# Substitutions in a nanobody against a Clp protease ATP-binding subunit

The starting design was a 115-residue nanobody modelled against a largely helical site on the ATP-binding subunit of a gammaproteobacterial ATP-dependent Clp protease. All structures and binding effects here were computed, so experiments might show something different.

Target sequence, possibly a single domain: MKTVLIIKGLRQKYEAHHDVRYTNKAIQAAVDLSVKYITDRHLPDKAIDVIDEAGAKTRLIAPSKRKKTINVSDIESVVAKIARIPEKNGF

Starting nanobody: QVQLQESGGGLVQAGGSLRLSCAVSGITVNSYNMYWYRQAPGKQRELVAIIFSDGDTIYADSAKGRFTISRDNTKNTVYLQMDNLKPEDTAVYYCNAKRRLVSYWGQGTQVTVSS

Modelled complex:
Amino acid sequence: MKTVLIIKGLRQKYEAHHDVRYTNKAIQAAVDLSVKYITDRHLPDKAIDVIDEAGAKTRLIAPSKRKKTINVSDIESVVAKIARIPEKNGF
Amino acid sequence: QVQLQESGGGLVQAGGSLRLSCAVSGITVNSYNMYWYRQAPGKQRELVAIIFSDGDTIYADSAKGRFTISRDNTKNTVYLQMDNLKPEDTAVYYCNAKRRLVSYWGQGTQVTVSS
């Protein structure tokens, strides 16, 4: 089963669970960057973990101005932390 | 089988300190986002603190500057250090582990702060 199909099937559940939206590019980045930089886990799990963590981190960062949209930069930040990559270079 | 067991609650005078522990089995604490919640009588359960799997922490406004969440991965335990306690901190405190769509709860520990 392709990872993209699994993530597409779960996307709406995580959007509802975290009360956020993910851009299409953010979903693709979660797959691509987890493959490239998270080497101690396997797909689909590592991409799911990235998506979940990005959503979870929005809940309390902006109390009255809660972020509703997860973009590529949010995914990059999560992956960088997991892989311990400096964020100034991005990906 | 996953179990979260809180301890360290009790009666303390205002201005005092307590350290809550959440002993975890069946999962590893560094693979989950770990939460402390509290619920006072007649109130809704409210978030107190989060330690994310990557070590980042976030605190509710009511806890900032007084409470510290931490974890010990070798003991598989999460802590809540509570300093300068106030009567309004009186509540049952719950440990919670979340990853993906899965959530595990402890049974809670009572903290009572006397004026």

Numbering ran sequentially along each chain, without an antibody scheme. In the binder's CDR3, R99 and R100 faced a patch containing target D45, D49 and D52, while L101 lay against target K13, Y14 and H17. N33 in CDR1 hydrogen-bonded to target E53. CDR2 spanned target E53, A56, K57, L60 and K81, and framework L47 also touched target L60.

Each step was compared with the parent sequence, the best design up to that point.

## Step 1: D56G

Once D56G was introduced, the predicted interaction weakened sharply. D56 in CDR2 had formed salt bridges with target K57 and K81, which glycine cannot make. The variant could not be placed reliably, plausibly for want of that charge pairing, and was dropped.

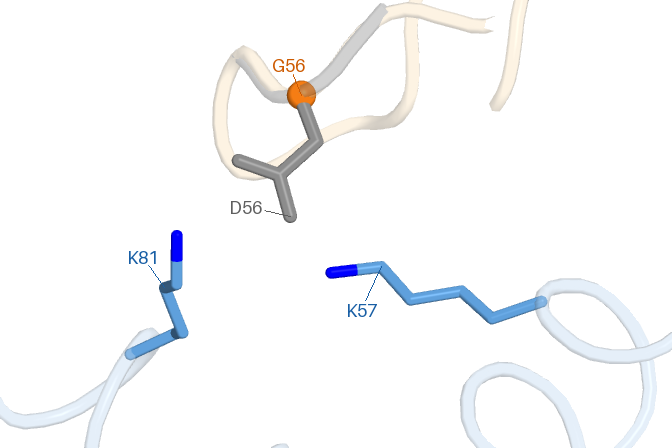
D56G overlaid on the parent's pose, with the old side chain gray, the new residue orange, and target K57 and K81 blue. Here and below, any dashes link polar atoms that lie close in one sampled model; only those that persist from model to model count as bonds in the text.

## Step 2: F52Y and I58G

With F52Y and I58G, the binder was predicted to bind better, and this became the parent sequence. In CDR2, Y52 kept the ring's contacts with target A56 and K57 and added a hydrogen bond to the A56 backbone. G58 gave up most contact with target L60, while binder L47 reached target R59. The new hydrogen bond may have helped, but neither substitution was tested alone.

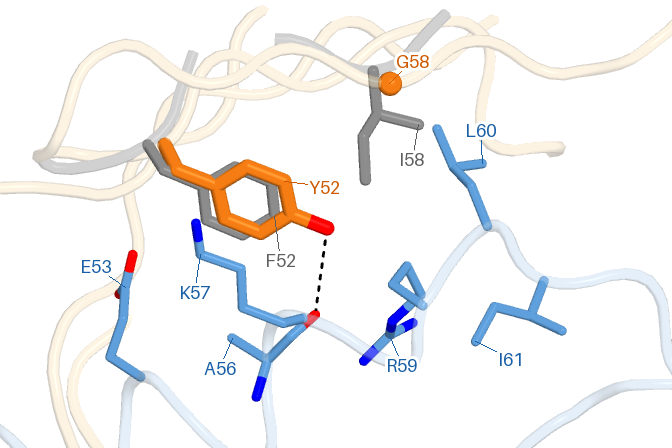
F52Y and I58G with target E53, A56, K57, R59, L60 and I61.

## Step 3: Y52F and S53D

Modelling Y52F with S53D suggested poorer binding, and neither was kept. No dependable pose emerged. Phenylalanine lacked the hydroxyl available to bond with the target A56 backbone, and aspartate put an acid where S53 had grazed target E53. Either could have contributed.

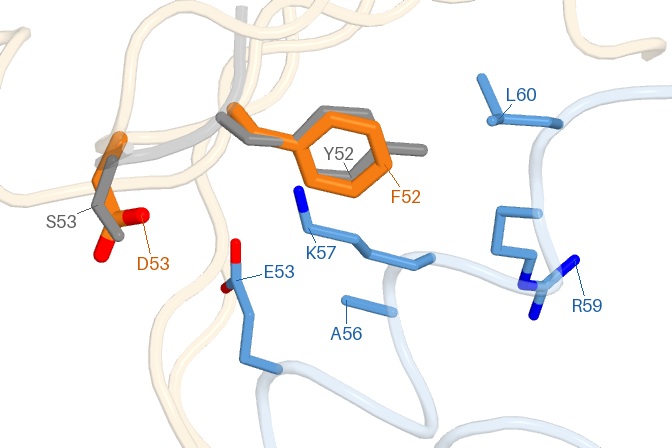
Y52F and S53D with target E53, A56, K57, R59 and L60.

## Step 4: R100Y

Owing to R100Y, the modelled complex weakened greatly, so R100 stayed. This CDR3 arginine had formed salt bridges with target D45 and D49, hydrogen-bonded to the D45 backbone, and rested against Y14, I48 and D52. The variant's placement was uncertain, but a neutral ring probably could not replace a long cation among these acids.

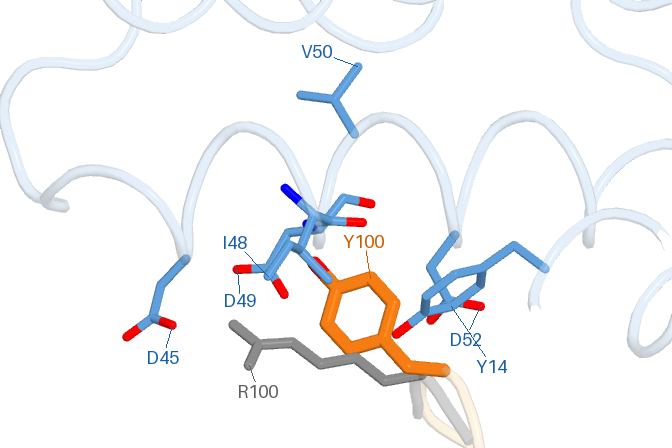
R100Y overlaid on the parent's pose, with target Y14, D45, I48, D49, V50 and D52.

## Step 5: R99Q

With R99Q built in, the nanobody was predicted to be a far looser partner, and R99 was retained. Glutamine could not reproduce the salt bridge from CDR3 to target D49, and no clear binding mode remained. The acidic patch appeared to favor both arginines.

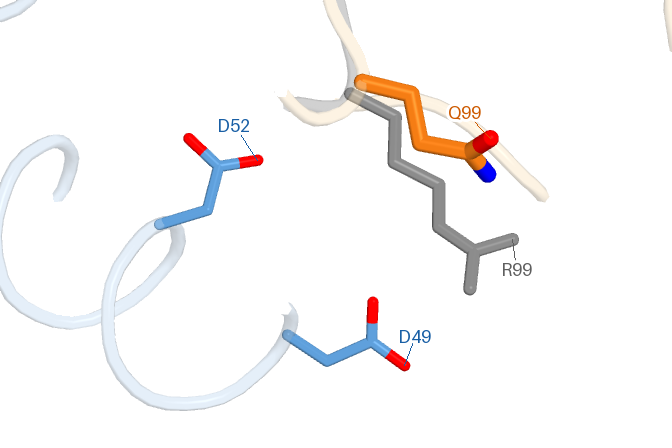
R99Q with target D49 and D52.

## Step 6: L101V

L101V in CDR3 greatly weakened computed binding and was discarded. Leucine had nestled against target K13, Y14 and H17. Shorter, beta-branched valine may not have reached that surface, although there was no trustworthy pose to confirm this.

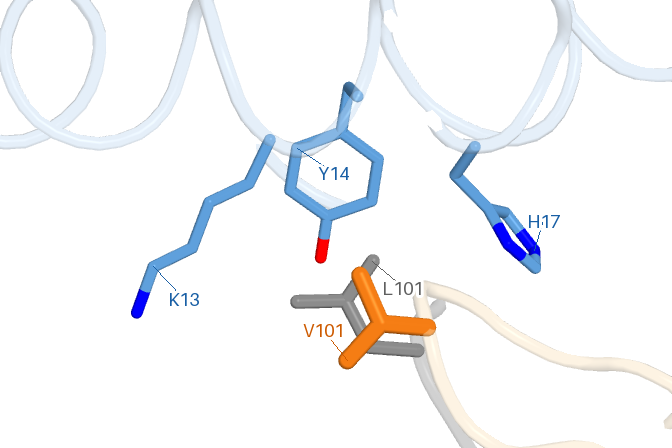
L101V with target K13, Y14 and H17.

## Step 7: Y52R and L101S

Once Y52R and L101S were introduced, the predicted interaction became much weaker, and the parent sequence stood. Arginine brought positive charge to a position beside target K57, while serine removed the hydrophobic bulk facing target Y14 and H17. The binder's position was unresolved, and the two effects could not be separated.

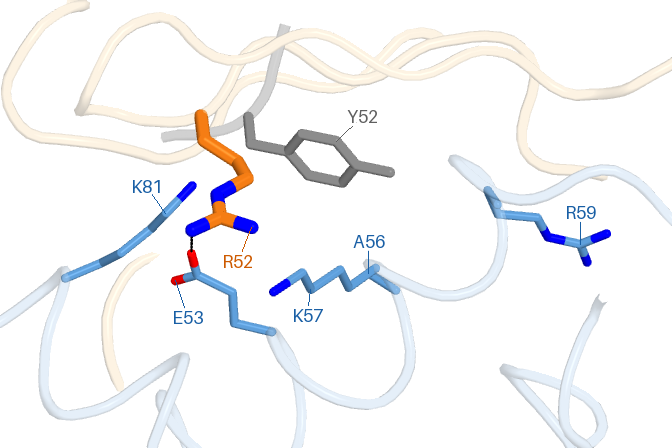
Y52R with target E53, A56, K57, R59 and K81.

## Step 8: D54Y

With D54Y, the binder was expected to bind far better, and the substitution was carried forward. D54 in CDR2 had paired with target K57 but sat close to the like-charged E53. Tyrosine instead lay against target E53, K81 and I82, probably relieving repulsion while covering more surface.

Nearby, binder S53 gained a hydrogen bond to target E53. Binder D56 settled against target K81 and lost its K57 salt bridge, and binder I50 lost contact with target R59.

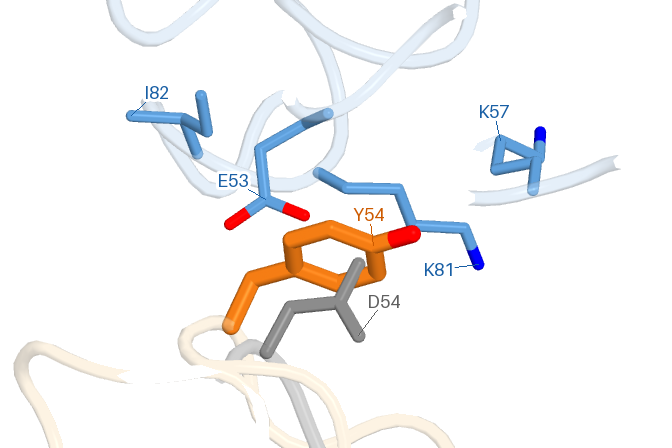
D54Y with target E53, K57, K81 and I82.

## Step 9: Y54L

Modelling Y54L suggested much poorer binding, so Y54 remained. Leucine still touched target K81 and I82 but no longer E53. Binder D56 recovered its salt bridge to target K57, which apparently did not make up for the broader coverage of tyrosine.

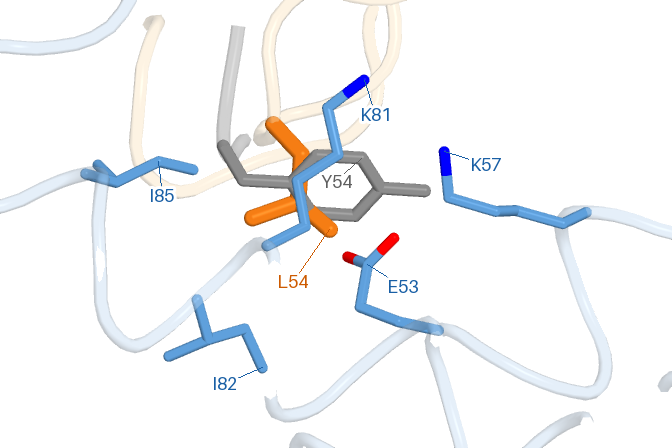
Y54L with target E53, K57, K81, I82 and I85.

## Step 10: Y52Q and Y54V

Owing to Y52Q and Y54V, the predicted complex weakened markedly, and both were dropped. Q52 kept contact with target K57 and added hydrogen bonds to target E53, while binder S53 lost its own. V54 touched only target K81, leaving E53 and I82. The new polar contacts seemed a poor trade for the lost packing.

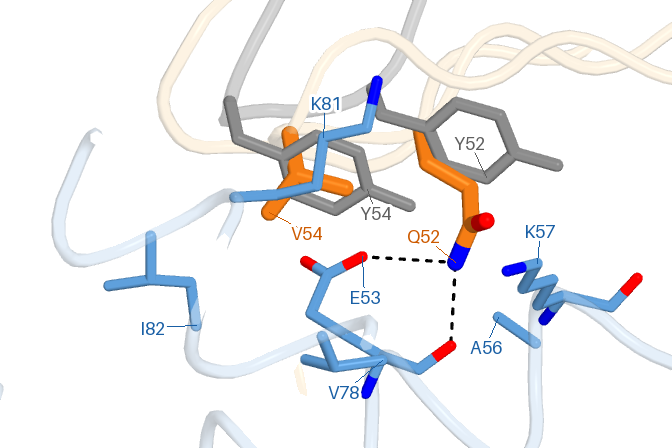
Y52Q and Y54V with target E53, A56, K57, V78, K81 and I82.

## Step 11: Y35I, I50V and D56E

With Y35I, I50V and D56E built in, the nanobody was predicted to be a tighter partner, and all three entered the parent sequence. Position 35 in CDR1 stayed marginal, brushing target L60 instead of A56. In CDR2, position 50 shifted from target L60 to I61, and E56 preserved the salt bridge to target K81. Binder Y52 regained contact with target A56, while binder L47 lost target R59. These modest rearrangements did not single out a cause.

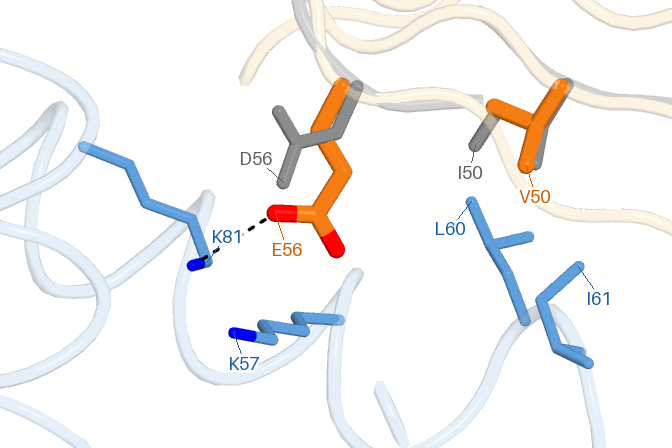
D56E and I50V with target K57, L60, I61 and K81.

## Step 12: Y52H and L101R

Y52H in CDR2 with L101R in CDR3 severely weakened computed binding, and the pair was discarded. Histidine offered target A56 and K57 a smaller ring, and arginine put a cation where leucine had met target K13. Without a reliable pose, both explanations remained tentative.

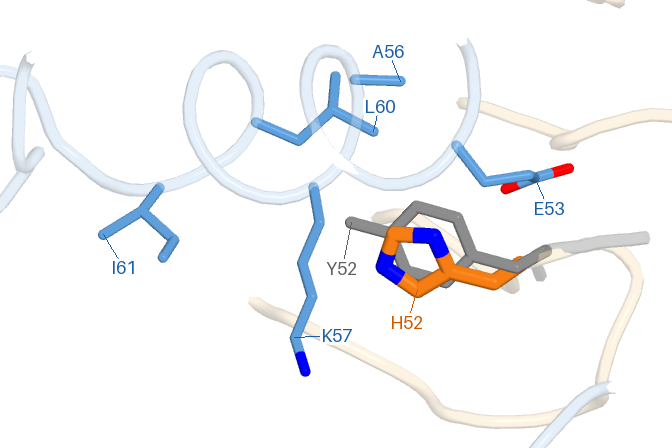
Y52H with target E53, A56, K57, L60 and I61.

## Step 13: Y52L

Once Y52L was introduced, the predicted interaction weakened, and Y52 was kept. Leucine maintained contact with target K57 but lost A56. This isolated change suggested that the ring helped by spanning both residues.

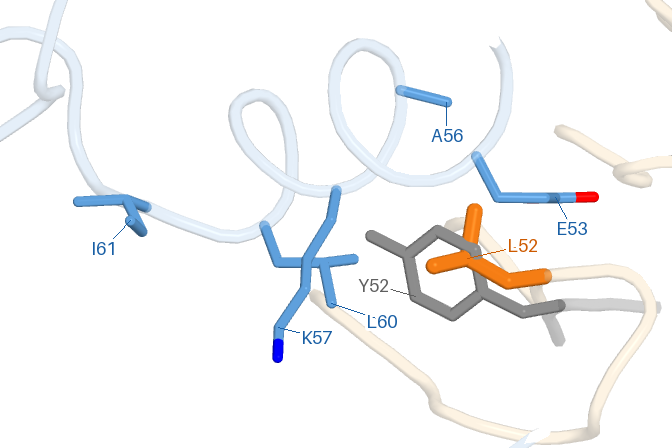
Y52L with target E53, A56, K57, L60 and I61.

## Step 14: N33H and R100T

With N33H and R100T, the binder was predicted to bind far worse, and neither was adopted. No convincing pose was found. Threonine could not supply the salt bridges to target D45 and D49, echoing step 4. Histidine may also have disturbed the CDR1 hydrogen bond to target E53, but its share was unknown.

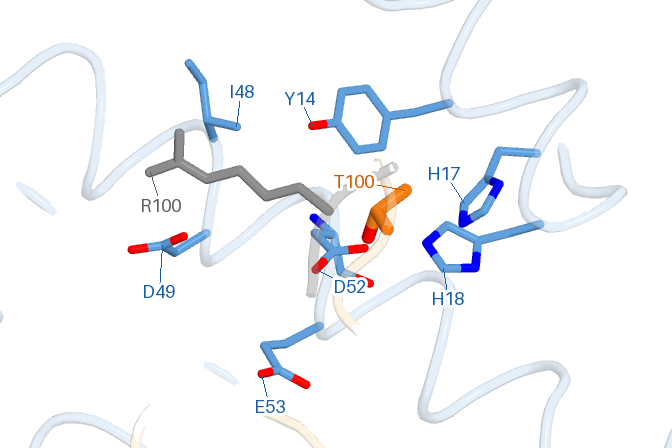
R100T overlaid on the parent's pose, with target Y14, H17, H18, I48, D49, D52 and E53.

## Step 15: E56Q

Modelling E56Q suggested much poorer binding, so E56 stayed. Glutamine still lay against target K81 but formed no salt bridge. Binder V50 and Y52 also lost their contacts with target I61 and A56, respectively. Because the two side chains are similar in size, the result pointed to charge, consistent with D56G.

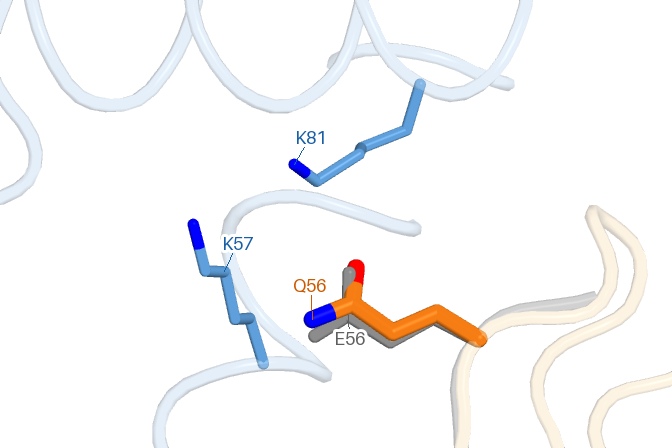
E56Q with target K57 and K81.

## Step 16: V50I and G58P

Owing to V50I and G58P, the modelled complex weakened, and the parent sequence was retained. Both new CDR2 residues met target L60, whereas V50 had touched I61 and G58 had skimmed it. Binder Y52 also lost target A56. Extra bulk or proline's rigidity may have shifted the loop.

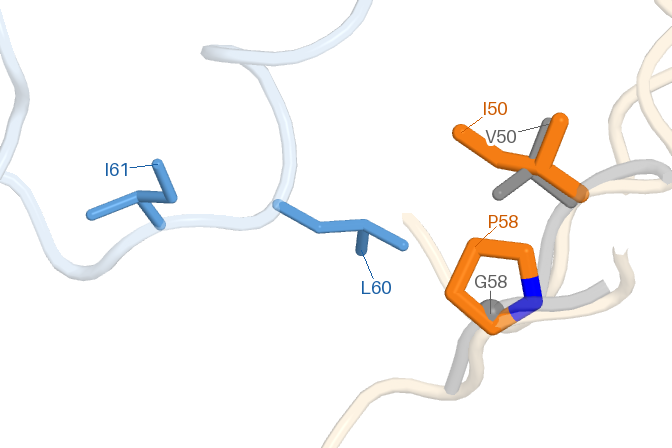
V50I and G58P with target L60 and I61.

## Step 17: Y54H

With Y54H built in, the nanobody was predicted to be a much looser partner, so tyrosine was kept. Like leucine, histidine touched target K81 and I82 but missed E53. Binder E56 also lost its salt bridge to target K81. A smaller aromatic ring appeared insufficient.

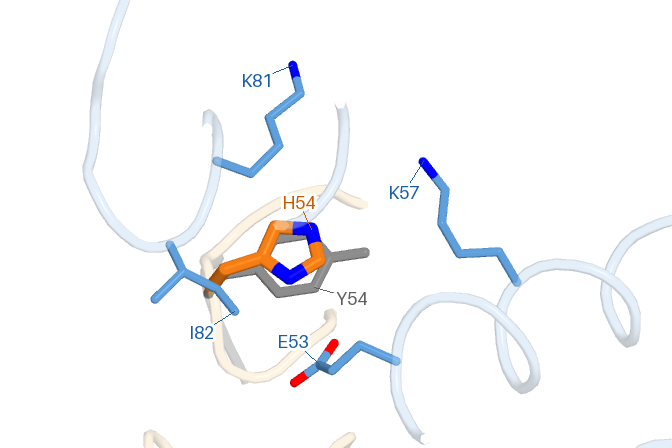
Y54H with target E53, K57, K81 and I82.

## Step 18: I35A, V50A and L101M

I35A, V50A and L101M, one in each CDR, weakened computed binding and were not kept. A35 had no stable target contact, and A50 met target L60 instead of I61. M101 retained leucine's contacts with target K13, Y14 and H17. Reduced packing by the alanines was a possible cause, but methionine could not be cleared.

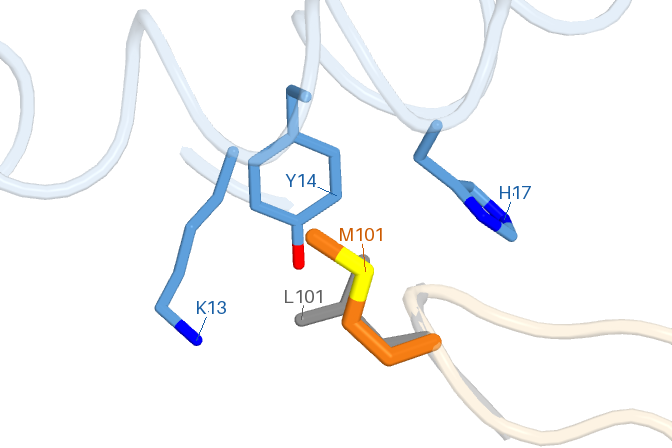
L101M with target K13, Y14 and H17.

## The resulting design

The best design came from step 11 and carried Y35I, I50V, F52Y, D54Y, D56E and I58G. It was predicted to bind far better than the start, with a confidently modelled interface.

Final sequence: QVQLQESGGGLVQAGGSLRLSCAVSGITVNSYNMIWYRQAPGKQRELVAVIYSYGETGYADSAKGRFTISRDNTKNTVYLQMDNLKPEDTAVYYCNAKRRLVSYWGQGTQVTVSS

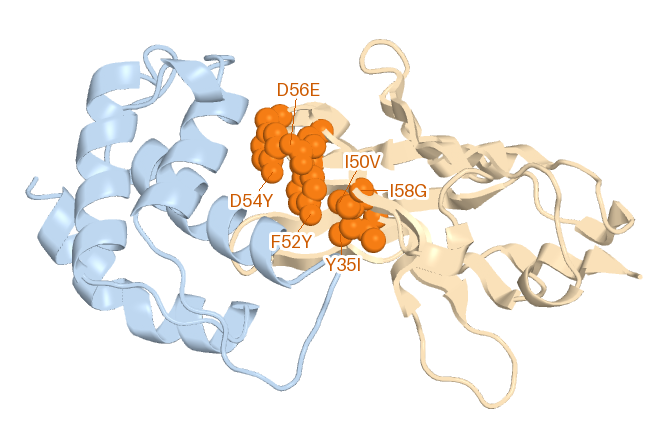
The whole final complex, with the target pale blue, the binder pale orange, and side chains that differ from the start as orange spheres.

## What the predictions favored

In CDR3, the predictions favored arginines at 99 and 100 against the target's acidic patch around D45 and D49, and leucine at 101 against target K13, Y14 and H17. In CDR2, they favored tyrosine at 52 across target A56 and K57, tyrosine at 54 across target E53, K81 and I82, and an acid at 56 paired with target K81.

Binder N33 and S53 supplied hydrogen bonds to target E53, while L47 and V50 covered the hydrophobic patch at target L60 and I61. Their individual contributions were not isolated, nor were those of I35 and G58.

The clearest changes to avoid in the binder were removing the charge at 56, 99 or 100, shortening 101 to valine, replacing the ring at 52 with leucine, and putting an acid or a smaller side chain in place of Y54.